The starting design was a 118-residue nanobody (VHH) that had no reliably modelled position on its target, a DUF4180 domain-containing protein from Bacteria candidate phyla. All structures and binding effects described here were predicted by computation, and none was measured in the laboratory.

Target sequence: MQAIEKNGIRYVSGIKGSKLIEKESDVNLVMEAAYEKDADRAMLYKENLPAEFTKLASGQAGMVLHKFMTYRMKLAVVVDKEDTEKGKFAEMVTEVNMHNNLFHVFTESETAEEWLVKEN

Starting binder sequence: EVQLVESGGGLVQAGGSLRLSCAASGSIANSITLRWYRQAPGKQRELVASITRLGSTKYVDSVKGRFTISRDNAENTLYLQMNSLKPEDTAVYYCWDRKSARPDDQYWGQGTQVTVSS

Predicted complex (target, then binder):
């Protein structure tokens, strides 16, 4: 993972094409890598996440979200546009983007970054 | 501004134990990392132990197995349990709180002296 600083705020970003999280213990490794770089915020691409992340019934999105929220790490996830257009995952995206201050889903890394580095 | 106050230092014989406390004036629950540093006379300040928001711990090799870092978020207190103390552990011990990802959002305590006699 790569540390990025914008507007005086640090976050860690996954690298496209790299798998970072396949099981629950891998979430801890991601969070520790962020803490090591003095970051409490992360951007993860769909490719960094378990293959069934966008299948809401798989429980993978819930597992990741719960860990990040428990430890108050702000998370932006960048997925494909199709993932946000229909189905249960898309319904979850609408709900979290309206009501959750620690977890949003985006289709472009530029908008994810803008959200991550807002002053809280 | 967060204030950190260390306590529990003192004079102890080699092989003895001490427990250091670091009382914070505000919440430590959301701090990214809490750490203990020490500075011996004539030496640079060095990391001793750290604990992350996740509860994961790291130690400098010279204290592994002897020192334990812990935190009590309800009491806003960071601890360092020091067992099997050696004369080379003699130093001023400082707590440090990394509150957030902002570079300026970190705080030092004033330190507590630990002296280990042979």
């Amino acid at each position: 993972m790569q540390a990025i600083e914008k507007n005086g705020i640090r976050y860690v970003s996954g690298i496209k094409g790299s798998k970072l999280i396949e099981k629950e213990s891998d979430v801890n490794l991601v969070m520790e890598a962020a803490y090591e770089k003095d970051a409490d915020r992360a951007m993860l691409y769909k490719e960094n996440l378990p293959a069934e992340f966008t299948k809401l019934a798989s429980g993978q999105a819930g597992m990741v979200l719960h860990k990040f929220m428990t430890y108050r790490m702000k998370l932006a996830v960048v997925v494909d546009k199709e993932d946000t257009e229909k189905g249960k995952f898309a319904e979850m995206v609408t709900e979290v983007n309206m009501h959750n201050n620690l977890f949003h889903v985006f289709t472009e890394s530029e908008t994810a970054e803008e959200w991550l580095v807002k002053e809280n | 501004e967060v204030q950190l106050v260390e306590s529990g230092g003192g004079l102890v014989q080699a092989g003895g134990s001490l427990r250091l406390s670091c009382a914070a004036s505000g919440s430590i629950a959301n701090s990214i990392t809490l750490r203990w540093y020490r500075q011996a006379p004539g030496k640079q300040r060095e990391l001793v132990a750290s604990i992350t928001r996740l509860g994961s711990t790291k130690y400098v090799d010279s204290v592994k197995g002897r020192f334990t870092i812990s935190r009590d978020n309800a009491e806003n207190t960071l601890y360092l349990q020091m067992n099997s103390l050696k004369p080379e552990d003699t130093a001023v011990y400082y707590c440090w709180d990394r509150k957030s990802a902002r570079p300026d959002d970190q705080y030092w305590g004033q330190g507590t002296q630990v002296t280990v006699s042979s």

Residues are numbered sequentially along each chain, not by an antibody scheme. Each trial edited the best binder so far, called the parent, and was compared with it.

In trial 1, where I32N+L54K was made, predicted affinity fell. The edits put polar side chains in place of hydrophobic ones in CDR1 and CDR2. Neither parent nor variant could be placed with confidence, so contacts offered no explanation, and the parent was kept.

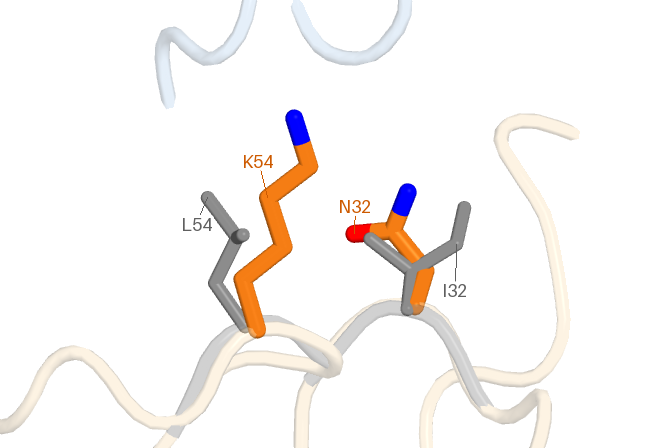
I32N+L54K, with the old binder laid onto the new pose, old side chains in gray and new in orange; target residues, blue in other close-ups, are too distant to be drawn. The close-ups each come from a single predicted structure, whose polar contacts are dashed; the text goes by what most predictions agree on, which may be fewer bonds.

With I32L+T33V in trial 2, the binder was predicted to hold the target more loosely. Reshaping Ile32 and replacing the hydroxyl of Thr33 with a methyl group, both in CDR1, left the pose unresolved. The pair was discarded.

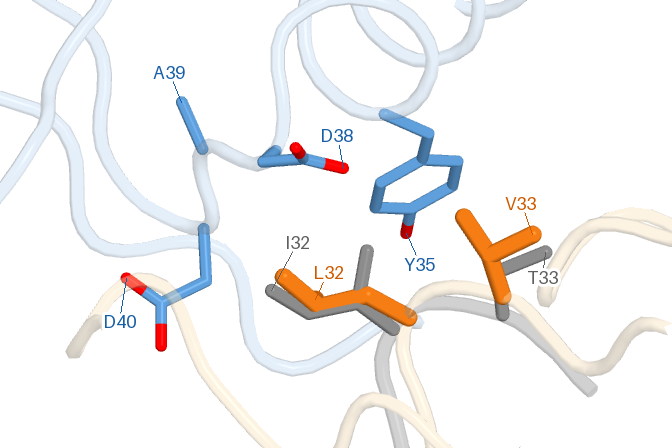
I32L+T33V, with target Tyr35, Asp38, Ala39 and Asp40.

The computed effect of R53G, in trial 3, was to weaken the interaction. Glycine stripped CDR2 of a positive charge and allowed its backbone more freedom. Either might have mattered, but there was no dependable pose to judge from, and the edit was dropped.

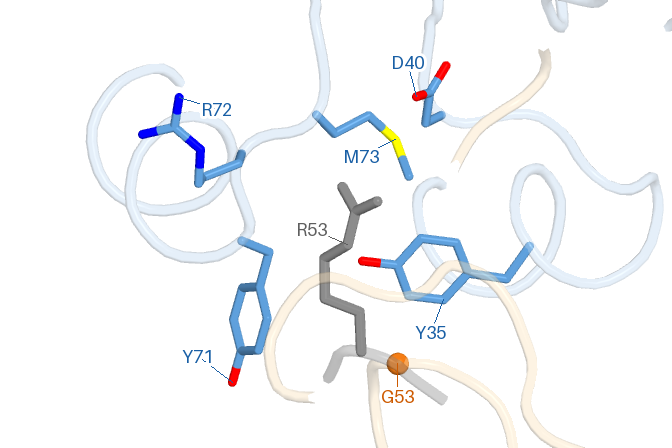
R53G, with target Tyr35, Asp40, Tyr71, Arg72 and Met73.

Trial 4 tested mutant R53L; predicted binding was diminished. The pose remained uncertain, and the binder kept Arg53. Since both a tiny and a bulky neutral replacement had fared worse, a long, positively charged side chain may have been useful there.

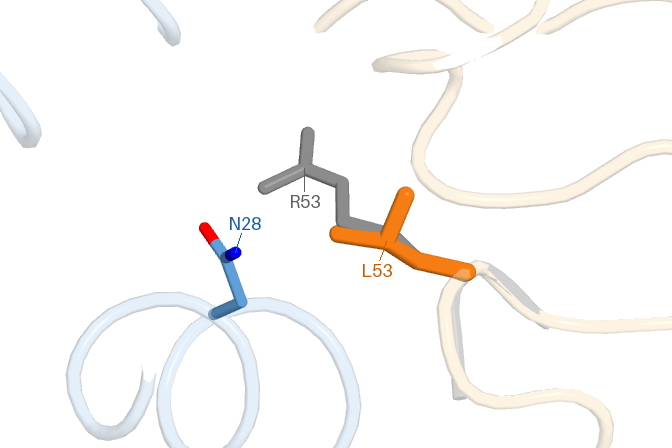
R53L, with the old binder laid onto the new pose and target Asn28 drawn.

For L54T in trial 5, binding was expected to decrease relative to the parent. Threonine made this CDR2 position smaller and more polar without settling the binder on the target, and it was not retained.

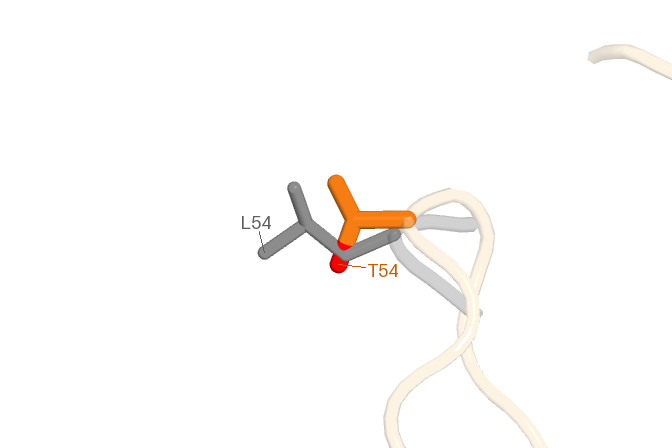
L54T, with the old binder laid onto the new pose and no target residue near enough to draw.

Trial 6, K58Y+R98H+P103L, was a predicted regression from the parent. It removed positive charges from CDR2 and CDR3, along with a proline constraining CDR3. With no trustworthy pose, the loss could not be traced to any one edit, and all three were set aside.

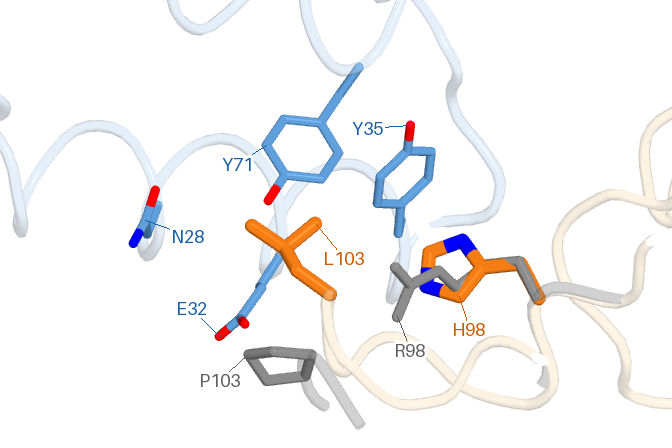
R98H and P103L, with the old binder laid onto the new pose and target Asn28, Glu32, Tyr35 and Tyr71 drawn.

When R98P was made in trial 7, modelled affinity declined. Proline removed a charge and restricted the CDR3 backbone, but the binder's placement was too uncertain to show a cause. The starting design remained the parent.

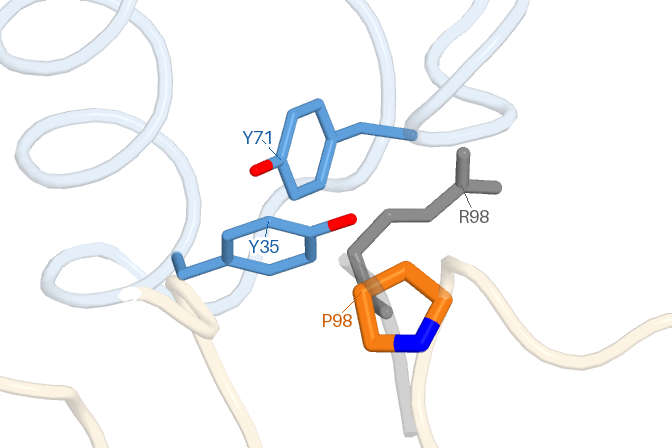
R98P, with the old binder laid onto the new pose and target Tyr35 and Tyr71 drawn.

Once L54I was introduced in trial 8, the binder was predicted to bind more tightly. A well-defined pose appeared, with binder Ile54 resting against Glu32, Tyr35 and Tyr71 on the target's helices. Isoleucine is about as hydrophobic as leucine but branches nearer the backbone. Threonine shares that branching and had done worse, so the site probably favored the branched shape and a larger nonpolar surface together. This variant became the parent.

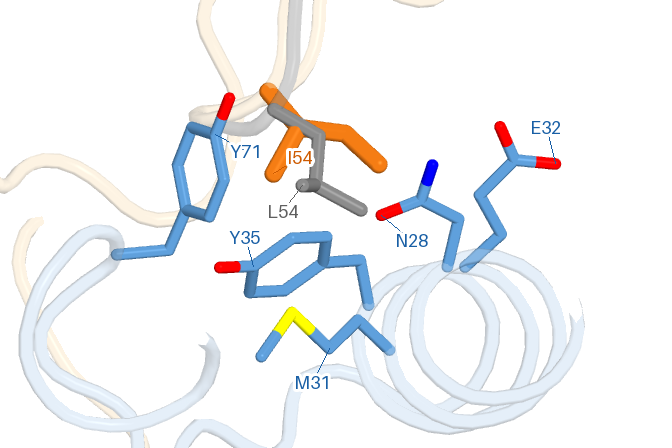
L54I, with target Asn28, Met31, Glu32, Tyr35 and Tyr71.

In trial 9, I32W+K58R weakened the predicted interaction. In the parent, binder Ile32 lay against target Tyr35, Asp38, Ala39 and Asp40, while binder Lys58 formed a salt bridge with target Glu36. The variant no longer had a clear pose. Because arginine preserved the charge, the bulk of tryptophan seemed the likelier cause, although neither edit was tested alone. Both were rejected.

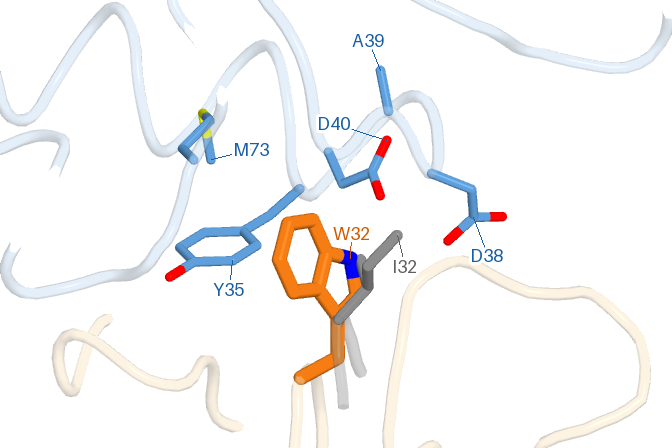
I32W, with target Tyr35, Asp38, Ala39, Asp40 and Met73.

Trial 10 examined mutant P103R; computed binding was enhanced. Pro103 in CDR3 had only grazed target Glu5 and Gly8. Arg103 lay along Glu5, formed a salt bridge with it, and made a backbone-to-backbone hydrogen bond with Gly8. Arginine offers both a positive charge and the backbone NH that proline lacks, which plausibly suited this acidic strand and nearby loop. Elsewhere, binder Arg35 gained a salt bridge with target Asp38, and binder Arg53 and Ala101 came to rest on target Asp40 and Arg41, respectively. The edit was carried forward.

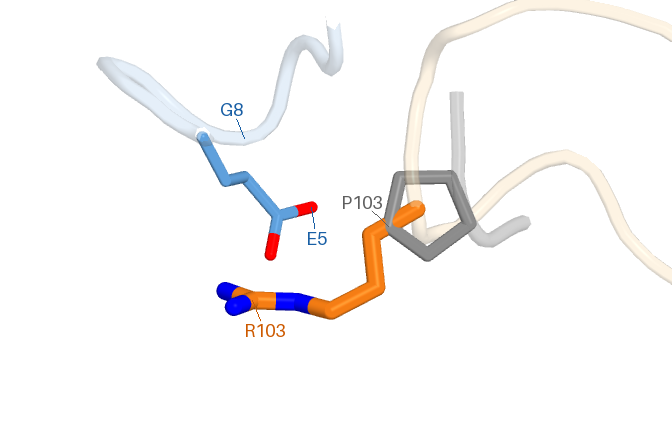
P103R, with target Glu5 and Gly8.

For T33S+I54L+R103P in trial 11, binding was expected to fall far below that of the parent. The variant undid both accepted edits and had no reliable pose. It gave up Ile54, which had met target Tyr35 and Tyr71, and Arg103, which had held target Glu5 and Gly8. Binder Thr33 had only brushed target Tyr35 and Asp38, so the reversions probably mattered most, though T33S was not isolated. The parent stood.

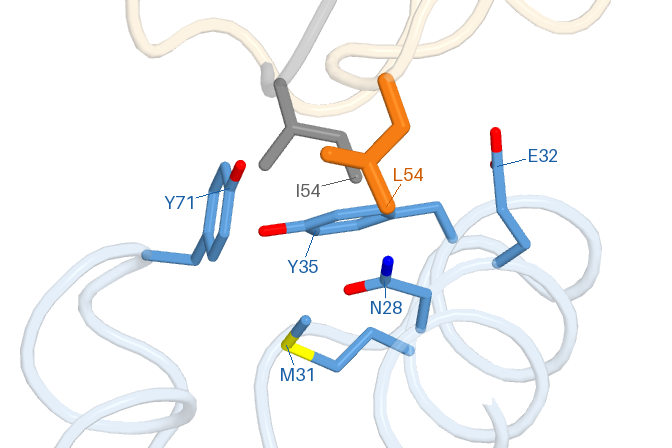
I54L, with target Asn28, Met31, Glu32, Tyr35 and Tyr71.

Trial 12, R102N, brought essentially no predicted change from the parent. Binder Arg102 had formed a salt bridge with target Glu119, whereas Asn102 leaned on target Ile9. At target Asp38, binder Trp96 gained packing and binder Arg98 lost its salt bridge. These exchanges may have balanced out, suggesting that the bridge to Glu119 was dispensable. The edit was not adopted.

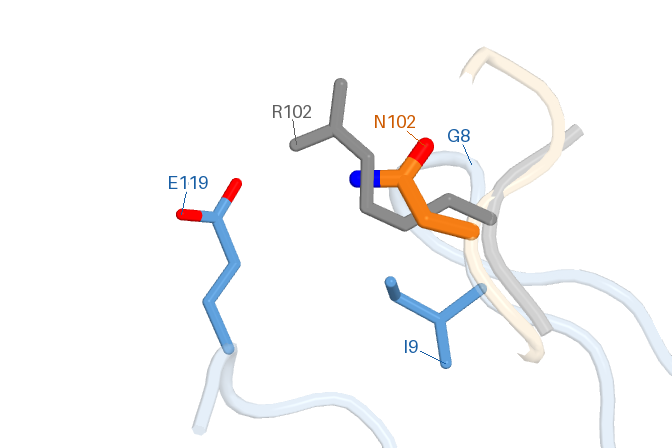
R102N, with target Gly8, Ile9 and Glu119.

Where T33V+R53K+S56G was made, in trial 13, predicted affinity climbed. Binder Val33 touched target Tyr35 and Asp38 as lightly as threonine had. Binder Arg53 had packed against target Tyr35 and Asp40, with a salt bridge to Asp40 and a hydrogen bond to the Arg72 backbone; Lys53 kept the Tyr35 contact and bonded to the Tyr71 backbone instead. Binder Ser56 had both packed against and hydrogen-bonded to target Glu32, which Gly56 engaged through its backbone.

Neighboring contacts shifted too. Binder Thr52 gained packing and a hydrogen bond with target Glu32, and binder Arg35 bonded to the backbone of target Glu36. Binder Asn30 and Ala101 lost contacts with target Arg72 and Arg41, respectively, and binder Arg98 no longer sat near the like charge of target Arg10. A closer fit around Glu32 and less repulsion might explain the gain, but no single edit could be credited. All three passed into the new parent.

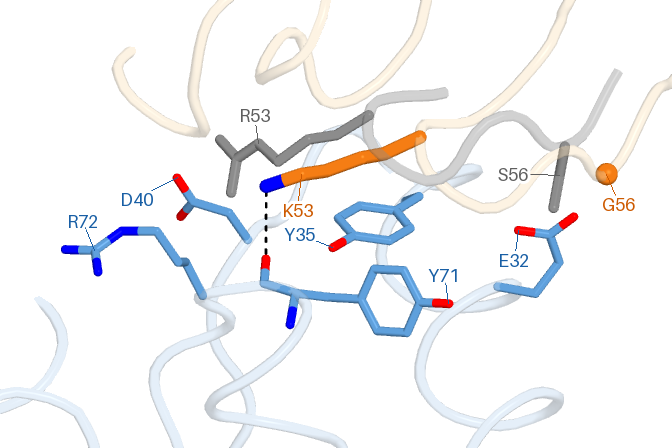
R53K and S56G, with target Glu32, Tyr35, Asp40, Tyr71 and Arg72.

With I32L alone in trial 14, the binder was modelled as binding more loosely. Leu32 still reached target Tyr35, Ala39 and Asp40 but lost isoleucine's contact with Asp38. In CDR3, Ala101 lost its packing and hydrogen bond with target Asp40, and Arg103 its packing against target Gly8. Moving one methyl branch apparently disturbed the seating of a neighboring loop, and Ile32 was kept.

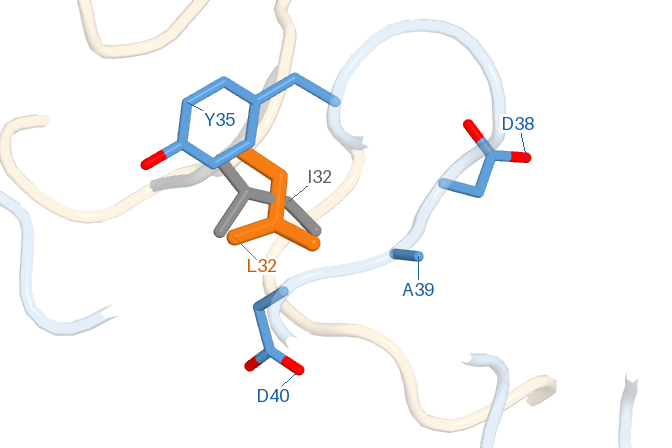
I32L, with target Tyr35, Asp38, Ala39 and Asp40.

The predicted effect of R35Y+K58F, in trial 15, was to weaken the interaction greatly. Binder Arg35 had formed a salt bridge with target Asp38 and a hydrogen bond to the backbone of target Glu36, against which binder Lys58 also packed. With aromatic rings at both positions, no dependable pose remained. Losing two positive charges opposite an acidic patch was a likely cause, though the share of each edit was unknown. Neither was retained.

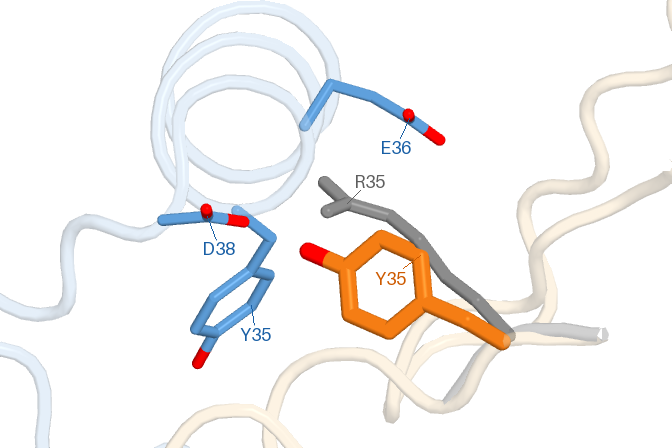
R35Y, with the variant laid onto the parent's pose and target Tyr35, Glu36 and Asp38 drawn.

Trial 16 tested mutant W96H+R98K; predicted binding was enhanced. Binder Trp96 had made only glancing contact with target Asp38, and His96 made no consistent contact. Binder Lys98 still lay against Asp38 but lacked the salt bridge that arginine had formed. The contacts therefore did not explain the improvement. Both edits were kept.

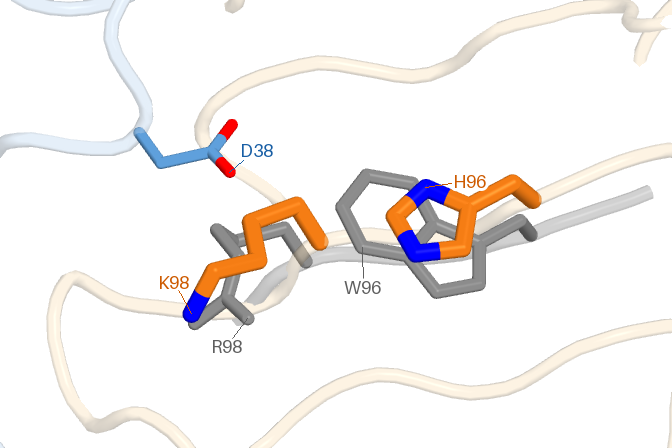
W96H+R98K, with target Asp38.

This variant was the best design overall. It carried T33V+R53K+L54I+S56G+W96H+R98K+P103R, had a confidently modelled interface, and was predicted to bind far better than the starting design.

Final binder sequence: EVQLVESGGGLVQAGGSLRLSCAASGSIANSIVLRWYRQAPGKQRELVASITKIGGTKYVDSVKGRFTISRDNAENTLYLQMNSLKPEDTAVYYCHDKKSARRDDQYWGQGTQVTVSS

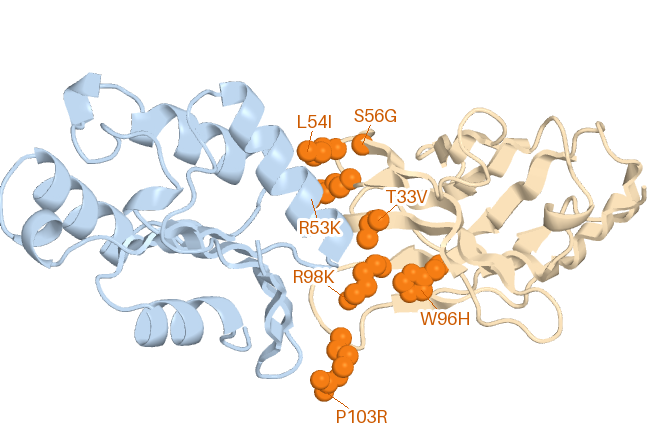
The whole final complex, with the target in pale blue, the binder in pale orange and side chains that differ from the start as orange spheres.

Taken together, the predictions favored closely fitted hydrophobic residues around target Tyr35, flanked by positive charges and hydrogen-bond donors facing the acidic surface. Isoleucine was preferred at binder position 54, against target Tyr35 and Tyr71, and at position 32, against Tyr35 and the loop from Asp38 to Asp40. Arginine suited binder positions 35 and 103, opposite target Asp38 and Glu5, while lysines at 53, 58 and 98 lay against target Tyr35, Glu36 and Asp38, respectively.

Small residues supplied further hydrogen bonds in the favored design: binder Ser50 to target Glu36, binder Thr52 and Gly56 to target Glu32, and the backbone of binder Ala101 to target Arg10 and Asp40. Binder position 102 tolerated either arginine or asparagine. The predictions disfavored leucine at 32 or 54, threonine at 54, glycine or leucine at 53, proline at 98 or 103, and exchanging the positive pair at 35 and 58 for aromatic side chains.